Researcher: The target is an immunity MXAN-0049 protein domain-containing protein from bacteria: MKYYIMRQYTLIEGSPAIDGVPDNVDSLEWIQGKAMTNPSDEGPLILDLALESGDYRGDIIDGFLTLYSDELKDALEKFGIDNVKFYPVRLRDQDTNETEGGYWLANILGLLDCVDLNKSKVKPWTTGIGYDFLSMVIDESKTNGLKIFRLKDDPTKVIISEEVKAHLESSDCLYGVELTLTEDYSDW

The starting design is a 68-residue minibinder: MSFRLRLLLFLLVRFFRDARRRFIFNSGNPKAIKILVQRYGREFKRLTKAIEEEEEEEEEEEEEEEEE

A model of the two together, with the target as the first chain:
């Protein structure tokens, strides 16, 4: 089965970015593939748009927290994805203090040890604690049947299966989103 | 090394990769570059502070185990 890395495509004029992380959110909880403290107990989580942000609005905004649009959330749920927890977010313009909706903090439940290092091409870091990918091969037998997940070998990466990719492409929910076949992916 | 420190190092590597891409994309725009330098400077300080705090927490946990 083919797998794809899904992330924000940031090389667009006016691309948004999030400035910082709220004090009430542990930025490490959301990448561990497990339940997190609810950051929206008292209402939507307010996140500041970075000052270089323009007017472009795509379906993913990546930073220390990962945000999916209403459209991407709805498409994933319609496909039957049940291992992503969504928390409401509002984006605040730091100059005007006006807020906008349309985004959710996405906590992906699943941190999988499913990279086939024997078939992958990697360059170890000089520290010995990680490596750069030159090509990534996923072992389907170790995915536990999940179709969206994070990697234990690099928790900052989000992987989707080919059938999820096909569904999302047909759902008009991938604006400003980069999908790369894992076997073609390079960290360089 | 603790799991949390390892996660912070992955975030730091991602930070440098993202910065490189954005600086290249904006290389012909001095105003955009100035804004990016300021934001990435703040984010680097945030990450290094978080790393220092995790190292201090690990040191405190080791001291408590030794005293017991």
């Amino acid at each position: 089965m083919k797998y794809y890395i899904m992330r924000q495509y940031t090389l667009i004029e006016g691309s948004p970015a999030i400035d910082g992380v709220p004090d009430n959110v542990d930025s490490l909880e959301w990448i561990q593939g497990k339940a997190m403290t609810n950051p929206s107990d008292e209402g939507p989580l307010i996140l500041d748009l970075a000052l270089e942000s323009g007017d472009y609005r795509g379906d993913i905004i990546d930073g220390f927290l990962t945000l999916y649009s209403d459209e991407l959330k709805d498409a994933l749920e319609k496909f039957g994805i049940d291992n992503v927890k969504f928390y409401p977010v509002r984006l605040r313009d730091q100059d005007t203090n006006e807020t906008e909706g349309g985004y959710w903090l996405a906590n992906i439940l699943g941190l999988l040890d499913c990279v086939d290092l024997n078939k992958s091409k990697v360059k170890p870091w000089t520290t010995g604690i990680g490596y750069d990918f030159l090509s990534m091969v996923i072992d389907e037998s170790k995915t536990n049947g999940l179709k969206i997940f994070r990697l234990k070998d690099d928790p900052t990466k989000v992987i989707i299966s080919e059938e999820v990719k096909a569904h999302l492409e047909s759902s008009d929910c991938l604006y400003g989103v980069e999908l790369t076949l894992t076997e073609d992916y390079s960290d360089w | 090394m603790s799991f949390r420190l390892r996660l912070l190092l992955f975030l730091l590597v991602r930070f440098f990769r993202d910065a490189r891409r954005r600086f290249i994309f904006n290389s012909g725009n001095p105003k955009a570059i100035k804004i990016l330098v300021q934001r990435y400077g703040r984010e680097f300080k945030r990450l290094t502070k978080a790393i220092e705090e995790e190292e201090e927490e690990e040191e405190e946990e080791e001291e408590e185990e030794e005293e017991e």

How does it sit?

Modeller: It lies against the target with two helices. On the first, binder L7 and F10 cover target residues including L28 and W125, while binder R14 and R17 pair with acidic side chains. On the second, binder R39 and R42 form salt bridges with target E52 and D19. All structures and binding effects here are predicted from modelled interfaces, not measured.

Researcher: Binder R46, on the second helix, only grazes target G20 and V21. What does R46M do?

Modeller: The modelled interface deteriorates. The methionine cannot be placed with confidence, so the cause is unclear. The starting design remains the parent sequence.

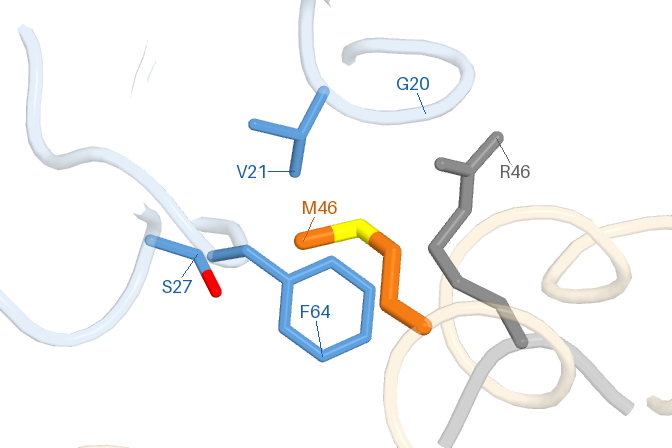
R46M overlaid on the earlier pose near target G20, V21 and F64, with the old side chain gray, the new one orange and target residues blue. Throughout, dashed lines are the polar contacts of just the one model drawn; the text follows the consensus of the predictions, so the two can differ.

Researcher: R22, on the first helix, rests against target T10. What about R22E?

Modeller: This mutation is expected to enhance affinity and is carried forward. The glutamate forms a salt bridge with target R7, and the pose shifts, bringing binder R14 against target W125 and D154. Offering an opposite charge to R7 probably drives the gain.

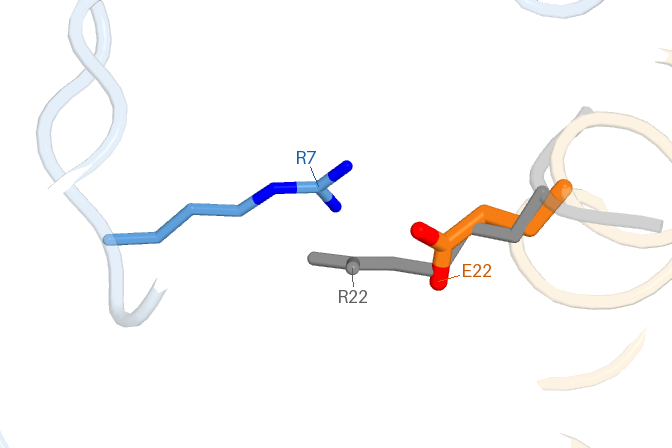
R22E beside target R7, with the old binder overlaid on the new pose.

Researcher: A32, on the second helix, now touches target L11. And A32Y?

Modeller: Predicted affinity is essentially unchanged, so the parent sequence stays. Tyrosine meets the same leucine, and its extra bulk finds no new partner.

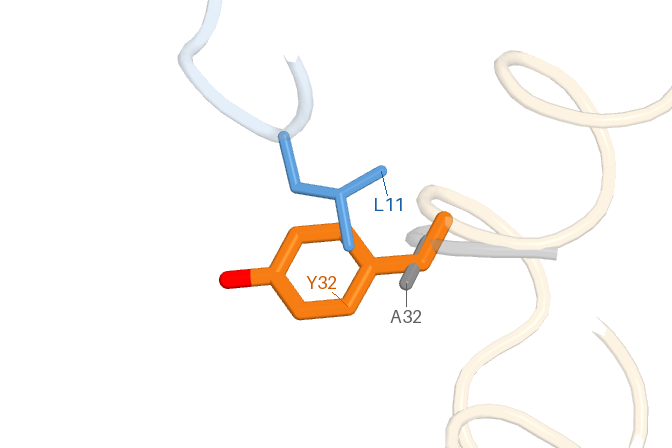
A32Y beside target L11.

Researcher: F25, on the first helix, brushes the target's last residue, W188. How does F25H fare?

Modeller: The modelled interface improves, and H25 joins E22 in the parent sequence. Histidine hydrogen-bonds to the backbone of W188. Phenylalanine's ring cannot do that, which likely explains the difference.

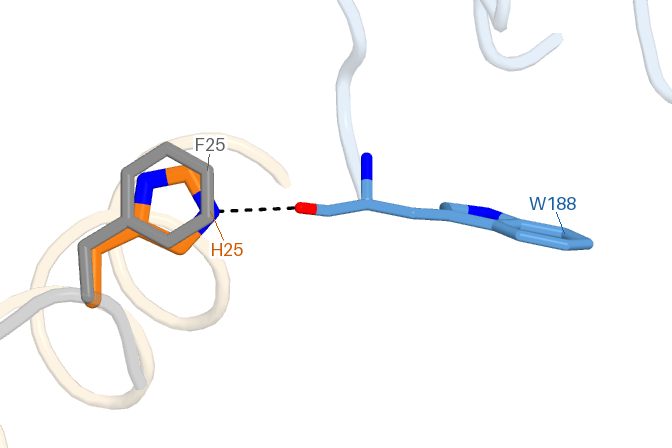
F25H beside target W188.

Researcher: R42 lies against target D19 and forms salt bridges with it and E52. What happens with R42K?

Modeller: It is expected to reduce affinity. Lysine keeps the D19 bridge and touches target A50, but loses the E52 bridge. Arginine's broad charged tip seems better able to span both acids.

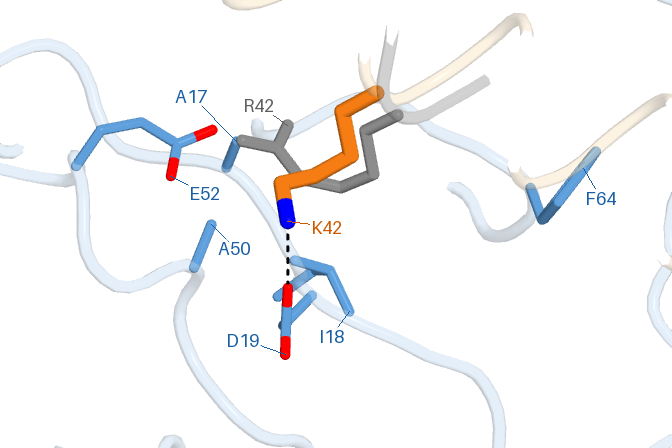
R42K among target D19, A50 and E52.

Researcher: N26, on the first helix, makes only glancing contact with target L11. And N26F?

Modeller: The modelled interface deteriorates. The ring settles against L11, but binder R21 and H25 lose their hydrogen bonds to the backbone of target S186 and W188. Those bonds may be worth more than the added hydrophobic contact.

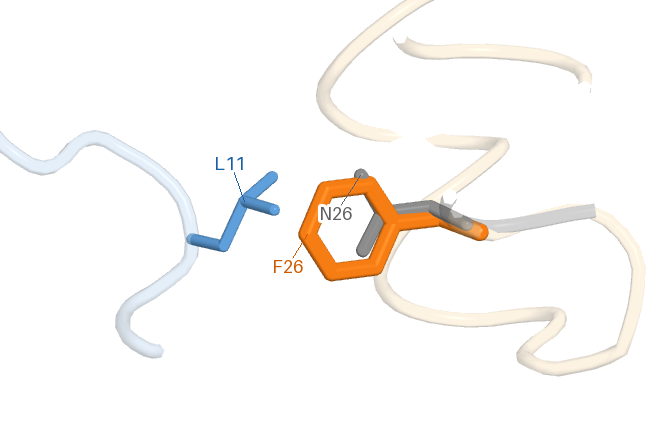
N26F beside target L11.

Researcher: R14 lies against target W125 and D154 and pairs with D132, D154 and D187, though it is close to the positive K157. What does R14M do?

Modeller: A large reduction in affinity is expected. Methionine keeps contact with W125 and D154 and adds target P155, but forms no salt bridges. Binder R17 picks up D154, evidently without compensating. This acidic cluster appears to need a positive charge at position 14.

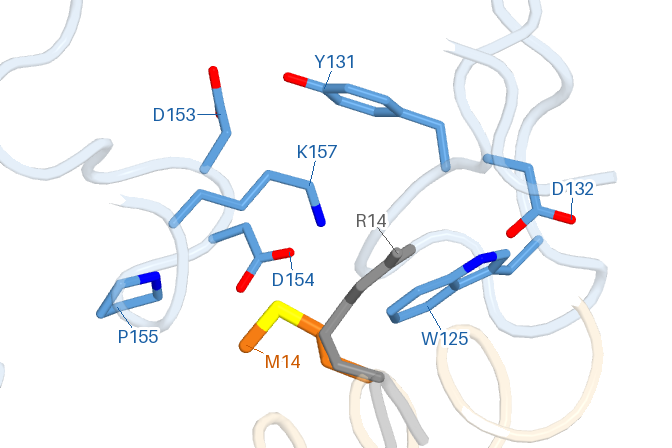
R14M among target W125, D132, D154, P155 and K157.

Researcher: L8, early in the first helix, sits against target L28. What about L8G?

Modeller: Predicted affinity falls. Glycine hardly reaches L28, so the design probably pays for lost hydrophobic contact, and perhaps for a more flexible helix.

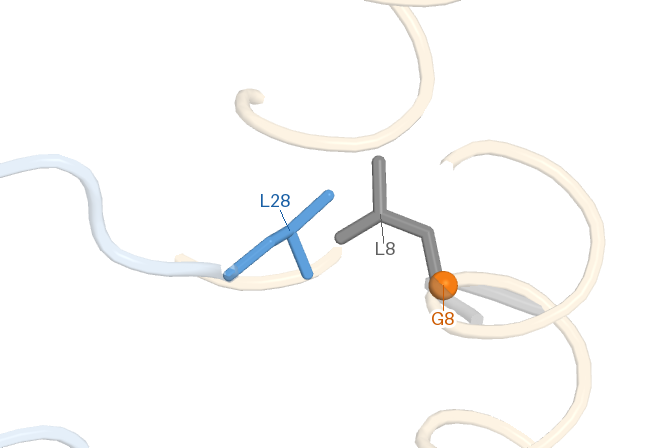
L8G beside target L28.

Researcher: V13 touches target W125. How does V13A compare?

Modeller: The modelled interface holds about level, and the parent sequence is retained. Alanine still reaches the tryptophan, suggesting that a small side chain suffices.

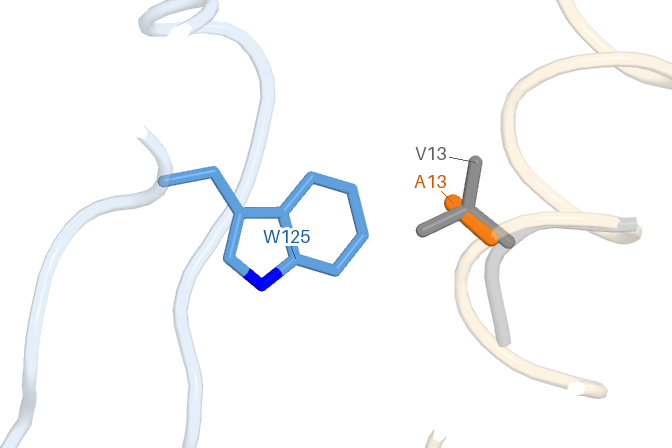
V13A beside target W125.

Researcher: H25 has its hydrogen bond to the backbone of target W188. What follows from H25M?

Modeller: This is expected to reduce affinity. Methionine finds no lasting contact with the target. Like the original phenylalanine, it lacks a polar group suited to that bond, which supports the bond as histidine's advantage.

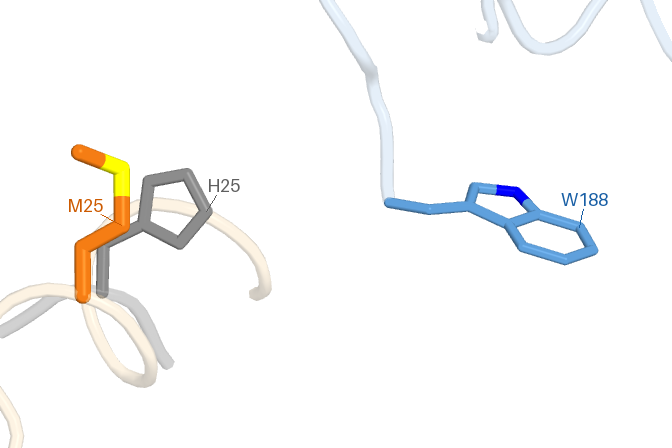
H25M near target W188.

Researcher: Back to R14, between target W125 and the aspartates. What about R14S?

Modeller: The modelled interface deteriorates. Serine only skims W125 and makes no salt bridges, while binder R17 trades target D132 for D154. The missing charge is again the likely cause, although the contacts don't explain why methionine fares worse.

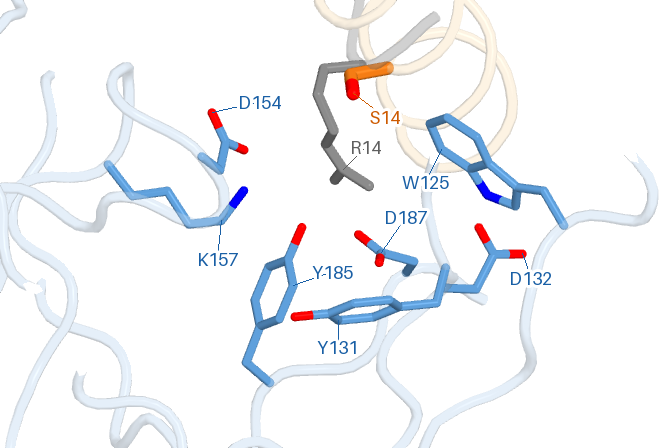
R14S among target W125, D132, D154 and D187.

Researcher: In the current parent sequence, R46 rests on target V21 and F64. And R46H?

Modeller: Little change in affinity is expected, and it is not adopted. Histidine keeps F64 and meets target D19 and G20 in place of V21. Arginine thus seems replaceable here, though methionine fared poorly in the earlier background.

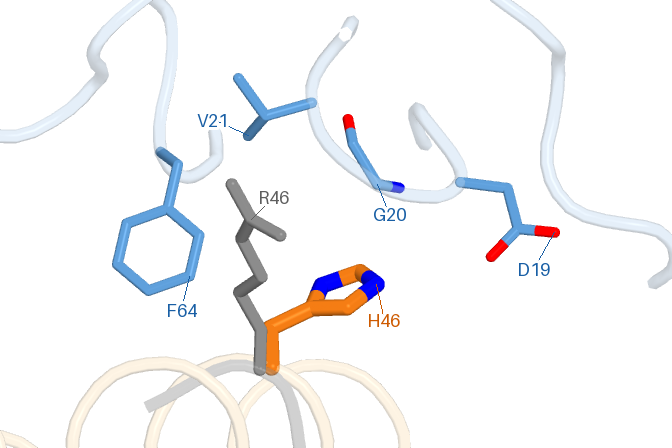
R46H among target D19, G20, V21 and F64.

Researcher: E22 forms its salt bridge with target R7. What happens on reverting it with E22R?

Modeller: The modelled interface deteriorates sharply. Arginine returns to target T10, the bridge disappears, and binder R21 loses its bond to the backbone of target S186. A positive side chain seems a poor neighbour for R7.

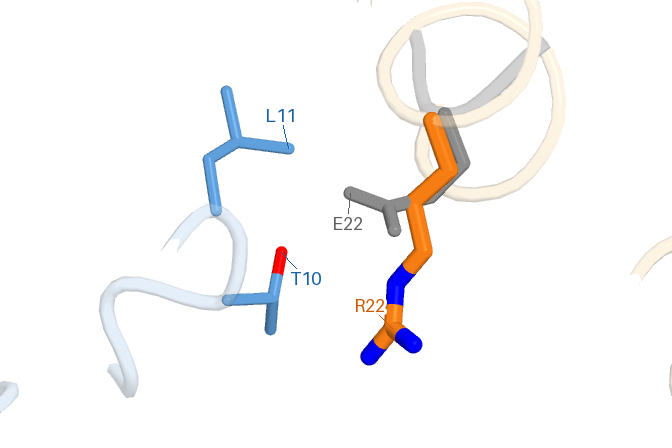
E22R near target T10 and L11, with the old binder overlaid on the new pose.

Researcher: And E22P, replacing that same partner of target R7?

Modeller: It is expected to reduce affinity greatly. Proline holds no steady contact with the target. Besides giving up the salt bridge, it may distort the helix, because its backbone nitrogen cannot donate a hydrogen bond.

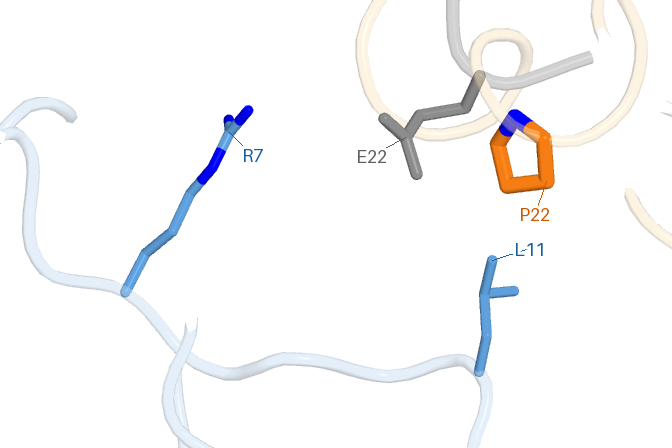
E22P near target R7 and L11.

Researcher: E43, on the second helix, lightly touches target G63 and F64. What does E43L do?

Modeller: The modelled interface is about as good as before. Leucine and binder F15 both come against F64, while binder R4 loses contact with target L28. These changes may offset each other, and the parent sequence stands.

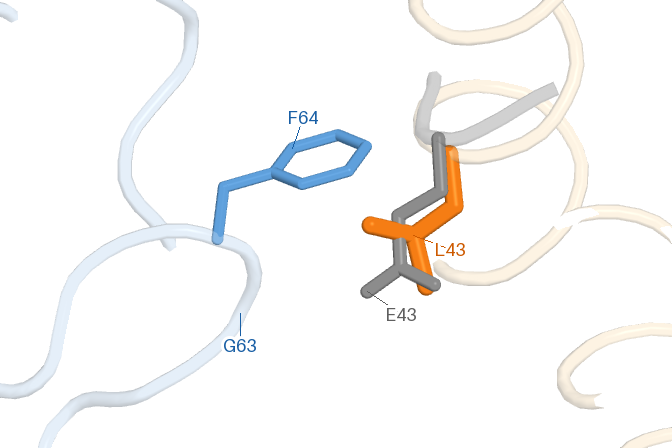
E43L beside target G63 and F64.

Researcher: What if that light contact with G63 and F64 is changed by E43D?

Modeller: Expected affinity stays much the same, so E43 remains. The shorter aspartate has no consistent target contact, suggesting that this position contributes little.

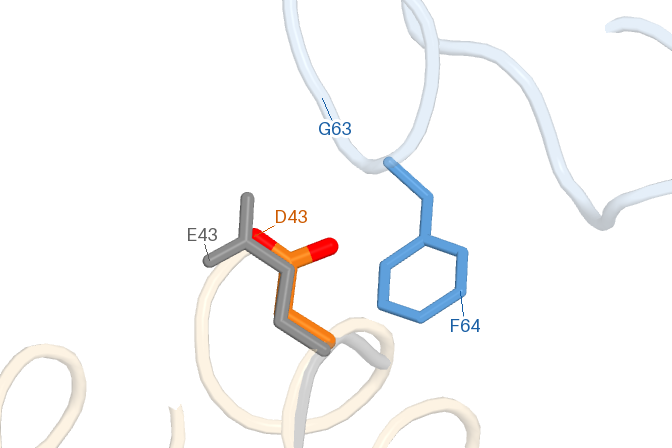
E43D near target G63 and F64.

Researcher: Returning to E22 and its bridge to target R7, how does E22K fare?

Modeller: Affinity is expected to drop. Lysine lies against target T10 and L11, the pose shifts, and binder R14 loses its bridge to target D154. Every replacement for E22 forfeits the pairing with R7, the likeliest shared cause.

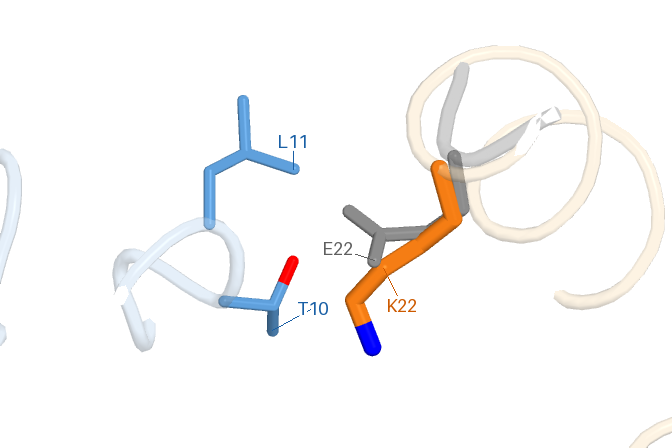
E22K near target T10 and L11, with the old binder overlaid on the new pose.

Researcher: F10, on the first helix, covers target W125 and D154. What about F10S?

Modeller: The modelled interface deteriorates. Serine still touches W125 but not D154, and binder R17 also slips off W125. The large ring probably fills space that a small polar side chain leaves open.

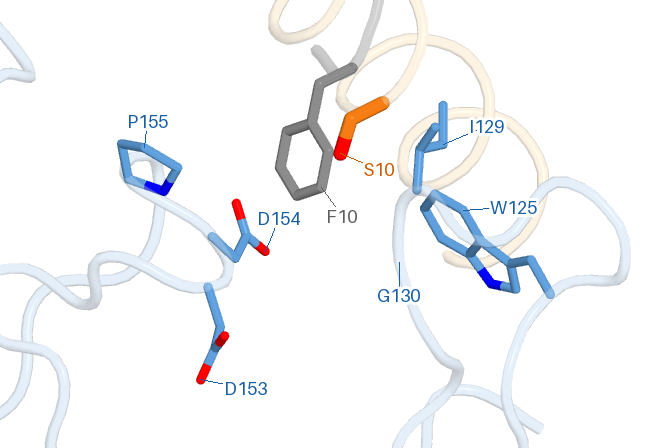
F10S among target W125, D153, D154 and P155.

Researcher: Which design is best overall?

Modeller: The one carrying R22E and F25H. It is expected to enhance affinity greatly over the start, and its interface is predicted with confidence, though real binding remains unknown. Its sequence is: MSFRLRLLLFLLVRFFRDARREFIHNSGNPKAIKILVQRYGREFKRLTKAIEEEEEEEEEEEEEEEEE

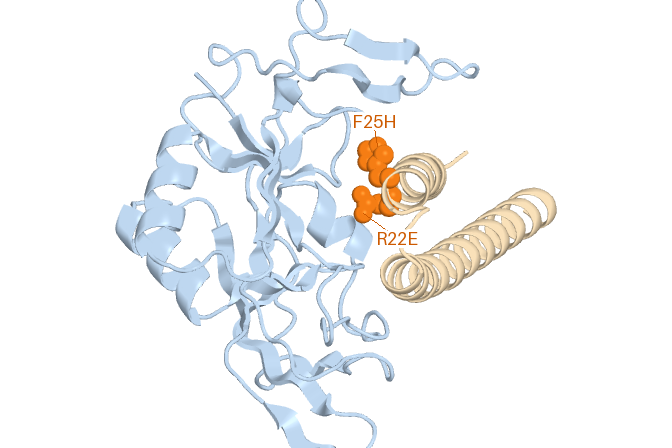
The whole final complex, with the target pale blue, the binder pale orange and the side chains changed by R22E and F25H as orange spheres.

Researcher: What does this target want from a binder?

Modeller: The predictions favor well-matched charges: arginine at binder position 14 for target D132, D154 and D187, glutamate at 22 for target R7, and arginine at 42 to span target D19 and E52. They also favor histidine at 25 to bond with the backbone of target W188, leucine at 8 against target L28, and phenylalanine at 10 against target W125.

Binder positions 13, 32 and 43 tolerate the replacements tried, and 46 accepts histidine, all without a clear predicted gain. The predictions argue against a positive charge or proline at 22, an uncharged residue at 14, lysine at 42, and tiny side chains at 8 or 10. They also disfavor hydrophobic side chains at 25 or 26 that cost the hydrogen bonds to the target's tail and, with less clear cause, methionine at 46.